# A minibinder on a receptor ligand binding region from Neoptera

The binder covers a largely nonpolar surface made of a long helix, neighboring strands and the loops between them, with charged side chains scattered along the helix. This surface belongs to a receptor ligand binding region domain-containing protein from Neoptera, and the sequence shown may be a single domain of it.

Target: MGSTVGRLFSRQCEGTLVLKEYEYLPKRKSNRIVSILGLFELSVGDAPRADGVSELAAARLAVEHVNKRGLLPGYRLHLITNDTKCDPGVGVDRFFHALYTERDSRMVMLLGTACSEVTESIAKIVPYWNIVQVS

Starting binder, 91 residues: MEKYDYSKLSDEQKNEIIEALKERMSGASLTPESIIKPVVIQLQILKVQNGEDPYKDAGKLDEDGNPDLISDKESKSYAKIARAAKKLALQ

Predicted structure:
Amino acid sequence: MGSTVGRLFSRQCEGTLVLKEYEYLPKRKSNRIVSILGLFELSVGDAPRADGVSELAAARLAVEHVNKRGLLPGYRLHLITNDTKCDPGVGVDRFFHALYTERDSRMVMLLGTACSEVTESIAKIVPYWNIVQVS
Amino acid sequence: MEKYDYSKLSDEQKNEIIEALKERMSGASLTPESIIKPVVIQLQILKVQNGEDPYKDAGKLDEDGNPDLISDKESKSYAKIARAAKKLALQ
């Protein structure tokens, strides 16, 4: 067995990083699937947060626009979303959950978040996965 | 140069191109426009890392030489829709 660490990832994070075979999306279709993870503060307690809802709407419109206009030739963009509740532990949990459950797409970008503690926690992680964070 | 064999770039040459692409990535708030540009650039960065041409099939360019990703009319329309979603969430 050759190296199990992807050429785009560091092995420095506890050895639980996504393996290289999960970073190479096989060509199963004419279009490869790439994904954006949107992490938003969608609730405060049980109530929605309007700013997070607005950001979610913006992300959906952007993804629709990119796919309809064909701005990523050979690729289809998929949006994954989740609520951070402005909690860094929740944010990190949701990031790794999405990373491990989305096996058919390559995560390329993370959108979020409006809460600085969540943003800072995630910013320490994403470079090891070659994911750009936009907040 | 219109066609260049990106597979022959050294790691140092790739990194120079990637850093230039990263400089074009800066943005402010999360709007439809400020999401679209970085995702396109990130894919270009991934292509350079793989030794692929980042500009293949890039489409029309604007007057500054950047890909023409979204018109002002589209950007304003999408911003209006996102604000409407915010108002509905407050009801």
């Amino acid at each position: 067995m050759g190296s199990t660490v992807g050429r785009l990832f560091s092995r420095q994070c506890e050895g639980t990083l996504v393996l290289k075979e999960y970073e190479y999306l096989p060509k199963r279709k004419s279009n490869r699937i790439v994904s954006i993870l949107g992490l938003f503060e969608l609730s405060v307690g049980d109530a929605p947060r309007a700013d997070g809802v607005s950001e979610l709407a913006a992300a959906r419109l952007a993804v629709e626009h990119v796919n309809k206009r064909g701005l990523l030739p050979g690729y289809r963009l998929h949006l994954i979303t989740n609520d951070t509740k402005c909690d860094p532990g929740v944010g990190v949990d949701r990031f790794f959950h999405a990373l491990y459950t989305e096996r058919d797409s390559r995560m390329v970008m993370l959108l979020g978040t409006a809460c600085s503690e969540v943003t800072e926690s995630i910013a320490k992680i994403v470079p090891y996965w070659n994911i750009v964070q936009v907040s | 140069m219109e066609k260049y064999d990106y597979s022959k770039l050294s790691d140092e040459q790739k990194n120079e191109i990637i850093e230039a692409l990263k400089e074009r990535m800066s943005g402010a708030s999360l709007t439809p426009e400020s999401i679209i540009k970085p995702v396109v650039i990130q894919l270009q960065i991934l292509k350079v890392q793989n030794g692929e041409d980042p500009y293949k099939d890039a489409g029309k360019l604007d007057e500054d030489g950047n890909p023409d990703l979204i018109s002002d009319k589209e950007s304003k329309s999408y911003a209006k829709i996102a604000r409407a979603a915010k108002k509905l969430a407050l009801q």

The binder's helix 2 lies across the target's helix and strands, while helix 3 runs along the target helix from A50 to R69. All structures and binding effects here are model predictions, and experiments might show something different. Each variant is built on and compared with the reference, the best design so far, beginning with the starting binder.

## Helix 2 and the adjoining helix 3

The L46->R mutation replaces a helix 2 leucine that packs against the target's R106 and V108. Once it is made, the predicted interaction is severely undermined, and the mutation is dropped. The variant has no reliable pose, so its contacts are unknown. Plausibly, a positive charge is unwelcome beside a valine and another arginine.

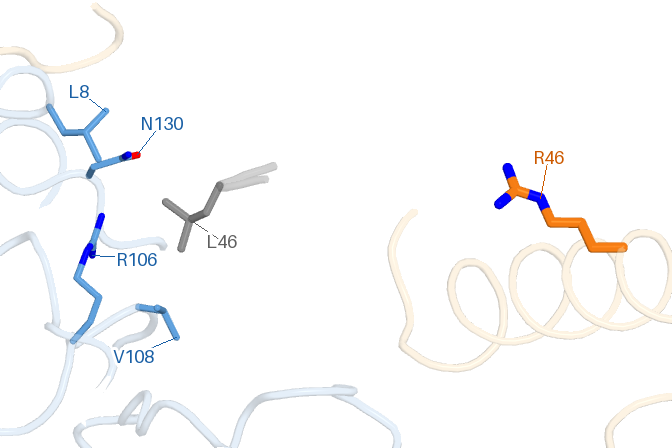
L46->R laid onto the reference pose, with the old side chain gray, the new one orange, and target residues L8, R106, V108 and N130 blue. Only one of the repeated predictions is pictured each time, with dashes for its possible hydrogen bonds; some don't hold up in repeat predictions, and the text doesn't count them.

K86->E reverses a charge on helix 3, where the lysine rests on the target's A50 and S54 and forms a salt bridge with D51. With this mutation, the modelled hold on the target is essentially unchanged, and K86 stays. Glutamate keeps the packing but loses the salt bridge, which suggests that this ion pair contributes little.

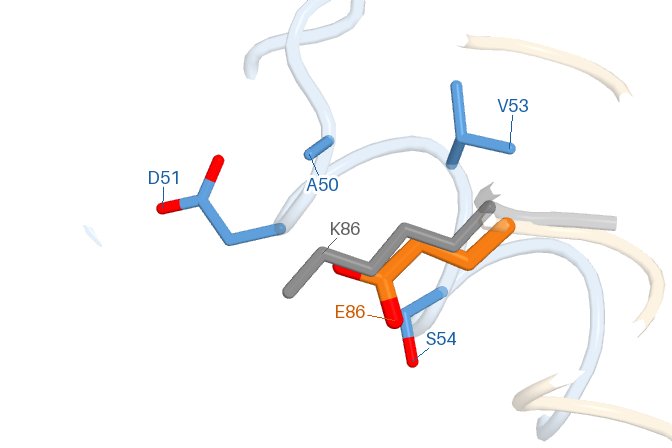
K86->E with target residues A50, D51, V53 and S54.

L43->F enlarges a helix 2 residue that touches the target's L72 and Y75. The variant's predicted affinity increases, and it becomes the reference. Phenylalanine retains those neighbors and also reaches the target's L25 and P73, so the ring probably covers more nonpolar surface. Elsewhere, binder E52 gains a salt bridge with target K27, while binder Q42 loses its hydrogen bond to the backbone of target V108.

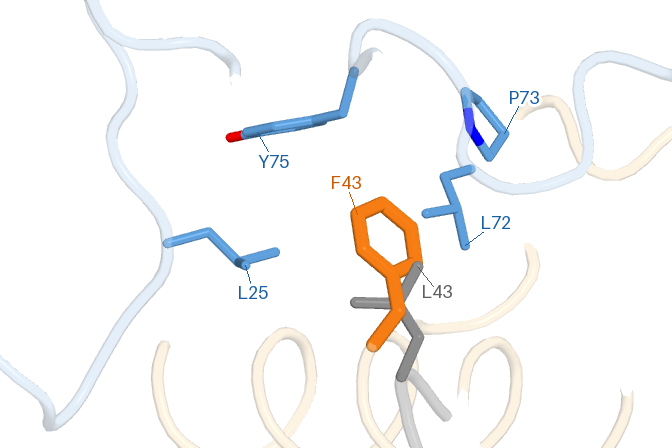
L43->F with target residues L25, L72, P73 and Y75.

D11->A + Q49->H + Y78->D alters all three helices. D11 only grazes the target's C13, Q49 hydrogen-bonds to target N130, and Y78 packs on target L61 and H65, also hydrogen-bonding to the histidine. Predicted binding moves sharply downward, and the set is discarded. A11 makes no lasting contact, H49 keeps the hydrogen bond, and D78 merely brushes the target's H65 and R69. Losing the tyrosine ring is a likely cause, although this variant cannot separate the mutations.

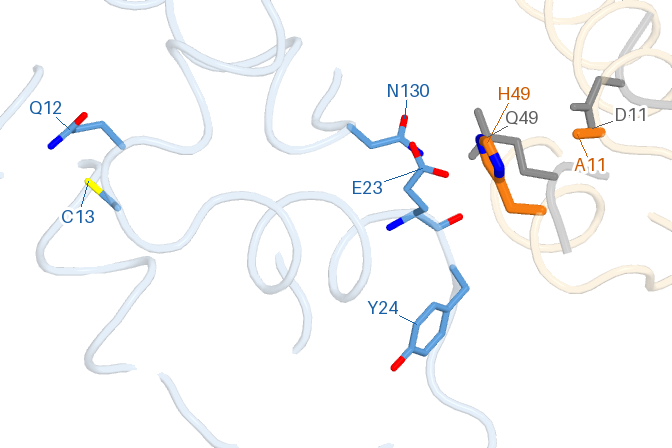
Q49->H and D11->A with target residues Q12, C13, E23, Y24 and N130.

## The center and rim of the interface

V39->A trims a helix 2 valine that sits against the target's I36, L77 and M109. Once it is made, the computed interaction is about as strong as in the reference, which keeps V39. Alanine touches only M109, while binder L30 picks up target V134. This pose apparently tolerates some empty space here.

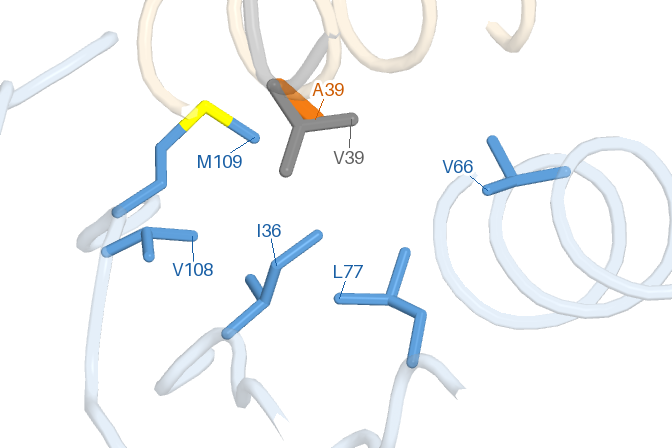
V39->A with target residues I36, V66, L77, V108 and M109.

N50->Q lengthens an amide side chain that lies on the target's Y24 at the end of helix 2. With glutamine, the predicted hold scarcely changes, and N50 stays. Q50 still meets Y24 and adds a hydrogen bond to the backbone of target L25. At the rim, such a bond may do little more than replace one to water.

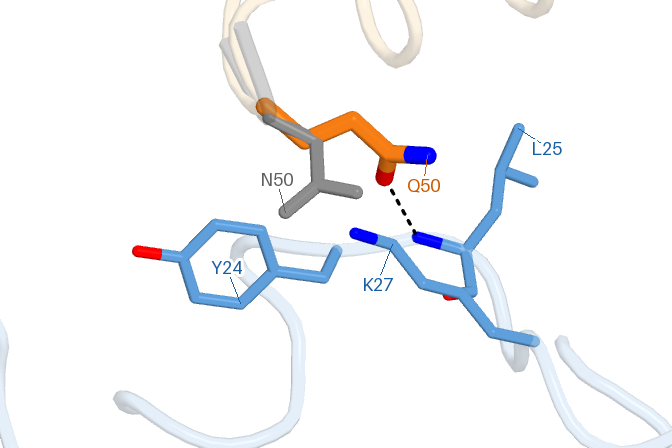
N50->Q with target residues Y24, L25 and K27.

K47->R exchanges a helix 2 lysine, packed on the target's L25, for another positive residue. The variant's modelled affinity is maintained, and it is not adopted. Arginine only skims the target's L25 and P73, implying that the lysine's packing matters little in this pose.

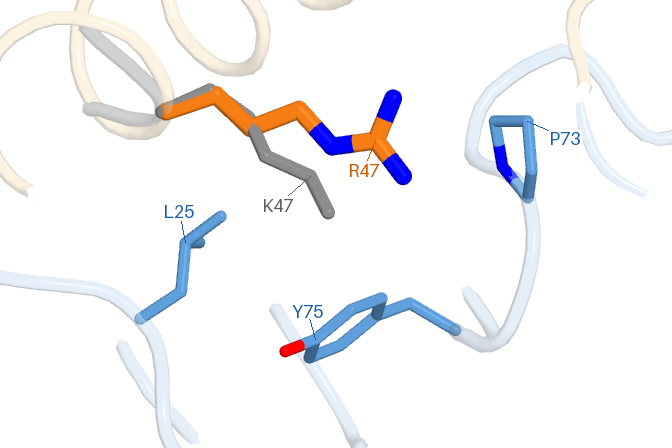
K47->R with target residues L25, P73 and Y75.

In Q42->L + L46->F + K86->Y, the original Q42 packs on the target's V108 and V132 and hydrogen-bonds to the backbone of N130. L46 touches target L25, R106 and V108, and K86 lies on target A50 and S54, paired with D51. The predicted direction of binding is downward, so the reference stands. In a shifted pose, L42 meets the target's V108 and M109, F46 turns to L72, P73 and Y75, and Y86 rests on A50, D51 and S54. Binder F43 and K47 both lose target L25. The new ring at 46 may compete with F43 for the same patch, but no single mutation can be blamed.

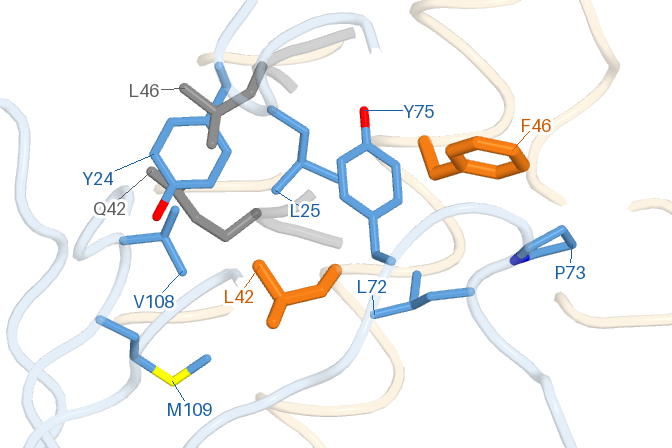
Q42->L and L46->F with target residues Y24, L25, L72, P73, Y75, V108 and M109.

R83->L replaces a helix 3 arginine that hardly reaches the target's S54. Once it is made, the predicted interaction is preserved, and R83 is retained. Leucine finds no steady partner, probably because this position lies outside the working interface.

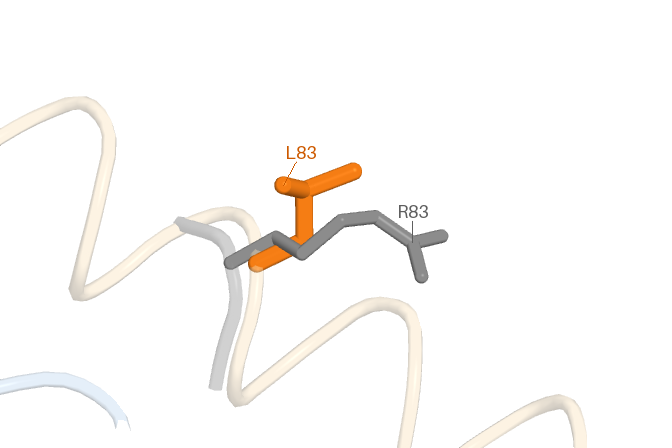
R83->L, with no target residue near enough to be drawn.

## Helix 2 against the target's strands

P38->A removes a proline that packs on the target's V134 from within helix 2. With alanine, the modelled hold tightens, and this variant becomes the reference. A38 contacts target M109, binder L30 gains target L111 and V134, and binder Q42 regains its hydrogen bond to the V108 backbone. Binder M25 and V40 lose target V132 and L72, respectively. Alanine supplies the backbone NH that proline lacks, so a more regular helix may seat its neighbors better.

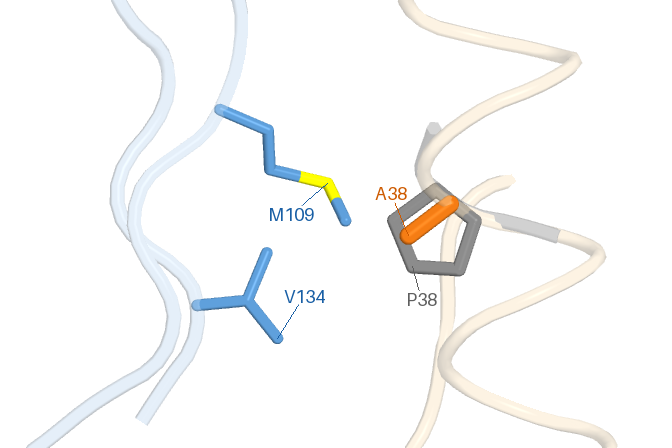
P38->A with target residues M109 and V134.

Q42->A + F43->L + L69->F shrinks two helix 2 residues and enlarges one in the following loop. Q42 touches the target's V108 and V132 and hydrogen-bonds to the V108 backbone, while F43 covers target L25, L72, P73 and Y75. L69 packs on target L71 and bonds through its backbone to H65. The variant's predicted affinity increases, and all three mutations enter the reference.

The pose shifts, placing A42 on the target's M109 and L43 on V66, L71 and L72, while F69 keeps the contacts of L69. Binder K22 reaches target V132, and binder L30 leaves target E55 and L111 and gains G112. Smaller side chains may let helix 2 settle differently, though the credit belongs to the set. Notice that position 43 is leucine again: the earlier advantage of phenylalanine may have depended on its surroundings.

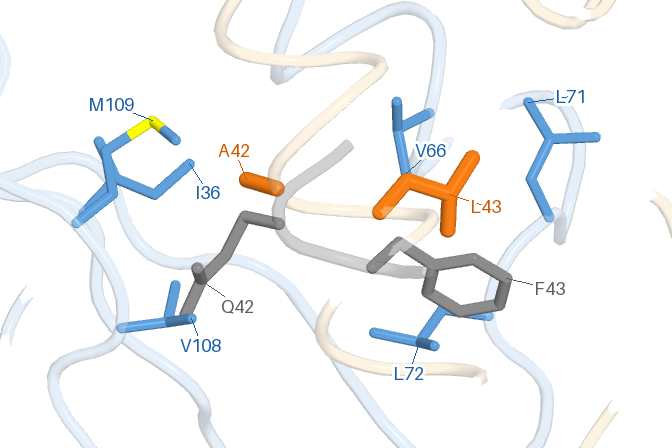
F43->L and Q42->A, with the old binder laid onto the variant's pose, and target residues I36, V66, L71, L72, V108 and M109.

V39->L adds a carbon to a valine that now nestles against the target's I36, A62 and V63. Predicted binding turns steeply downward, and V39 stays. The binder shifts, putting L39 on target I36, L77 and M109, as valine was at the start, and binder K22 and L30 lose their new partners. Since alanine was tolerated in the earlier pose, the likely problem is too much bulk for the present fit.

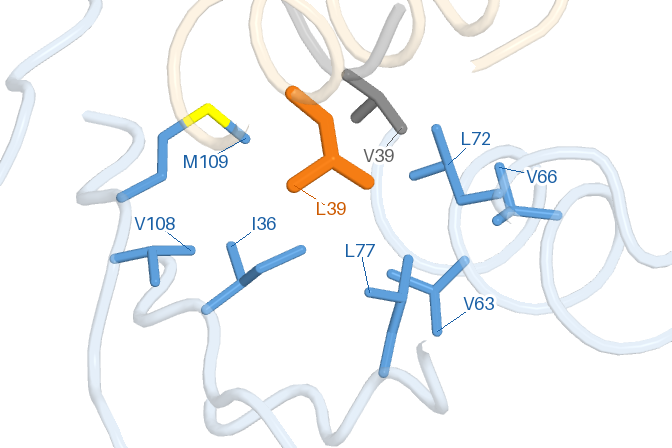
V39->L with target residues I36, V63, V66, L72, L77, V108 and M109.

L46->Q puts a polar group where leucine now packs among the target's V34, L72 and V108. Once it is made, the computed interaction is greatly weakened, and the mutation is set aside. The pose moves, and glutamine keeps only V108 of those partners while hydrogen-bonding to the backbone of target N130. That bond apparently cannot repay the lost nonpolar packing. The arginine result also suggests that this site suits a nonpolar side chain.

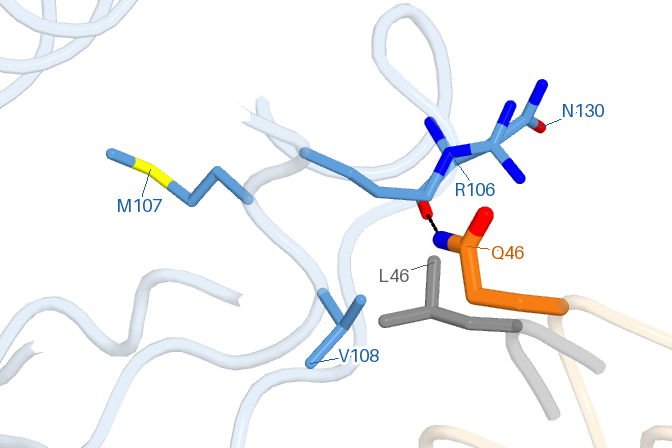
L46->Q, with the old binder laid onto the variant's pose, and target residues R106, M107, V108 and N130.

## The binder's loops and helix 3

L30->Y changes a residue in the loop before helix 2 that lies against the target's G112, T113, V134 and S135. With tyrosine, the predicted hold loosens greatly, and L30 is kept. Y30 instead meets target F40, E55 and L111, and the shifted binder loses the contacts of its V39 with target A62 and V63. The ring is probably too large for the leucine's niche.

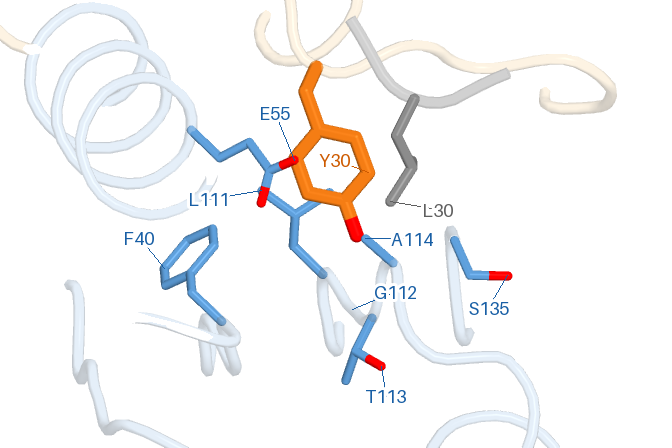
L30->Y, with the old binder laid onto the variant's pose, and target residues F40, E55, L111, G112, T113, A114 and S135.

I70->M replaces a branched residue in the loop before helix 3 that packs on the target's A62 and H65. The variant's modelled affinity decreases sharply, so the reference is unchanged. Methionine keeps only H65, and binder L30, V39 and K47 also lose contacts. A compact, branched side chain may brace this loop better than a flexible one, although the contacts only partly explain so large an effect.

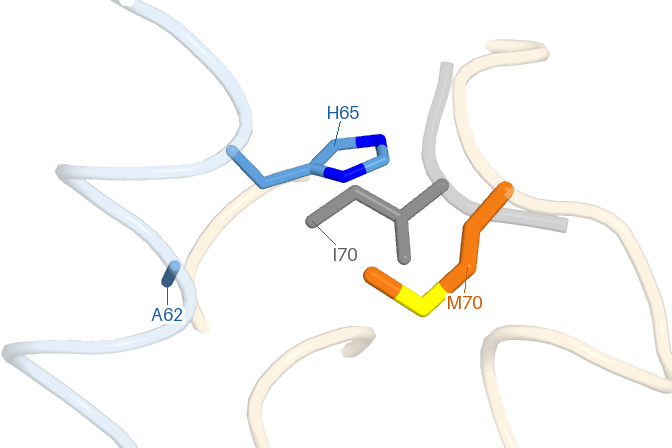
I70->M with target residues A62 and H65.

Y78->R replaces just the helix 3 tyrosine that packs on the target's L61 and H65 and hydrogen-bonds to the latter. The predicted change in binding is strongly downward, and Y78 stays. The binder adopts a different pose in which arginine has no stable contact. The ring therefore seems to be an anchor, consistent with the earlier variant containing Y78->D.

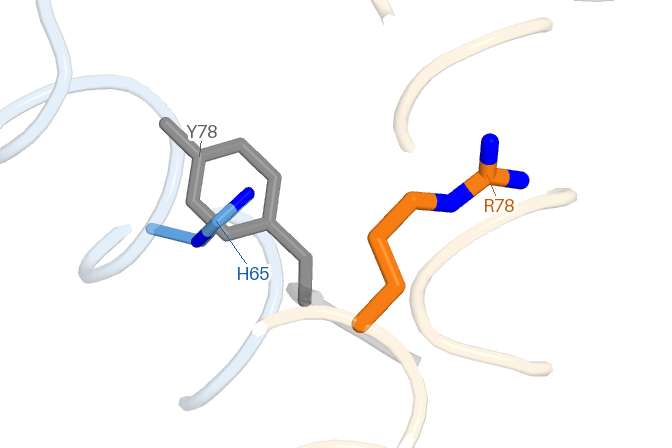
Y78->R, with the old binder laid onto the variant's pose, and target residue H65.

## The whole interface

The best design overall carries P38->A + Q42->A + L69->F relative to the start. It is predicted to bind far better than the starting binder, and its interface is modelled with confidence.

Final binder: MEKYDYSKLSDEQKNEIIEALKERMSGASLTPESIIKAVVIALQILKVQNGEDPYKDAGKLDEDGNPDFISDKESKSYAKIARAAKKLALQ

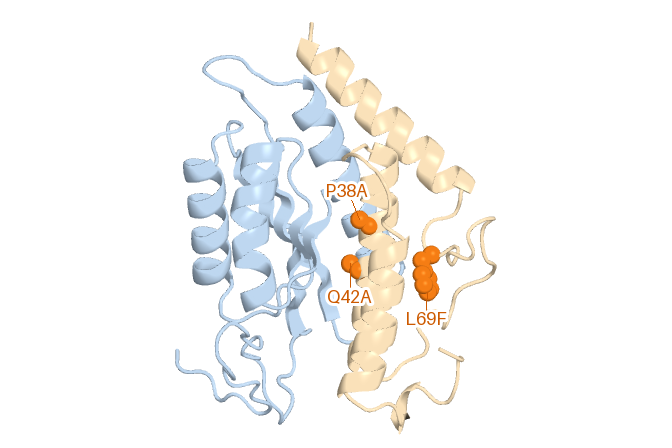
The final complex, with the target pale blue, the binder pale orange, and side chains that differ from the start as orange spheres.

The predictions favor nonpolar side chains of closely matched size. They favor binder L30 against the target's G112, T113, V134 and S135, a residue no larger than valine at 39 against I36, A62 and V63, and leucine at 46 among V34, L72 and V108. Along the target helix, they favor branched I70 on A62 and H65, and aromatic Y78 on L61 and H65. Alanine is preferred to proline at binder position 38, while A42, L43 and F69 are supported only as a group.

The tested swaps at binder positions 47, 50, 83 and 86 make little predicted difference, even when a hydrogen bond is added or a salt bridge removed. What the predictions argue against is extra bulk at 30 or 39, a polar or charged residue at 46, methionine at 70, and a charged residue in place of the ring at 78.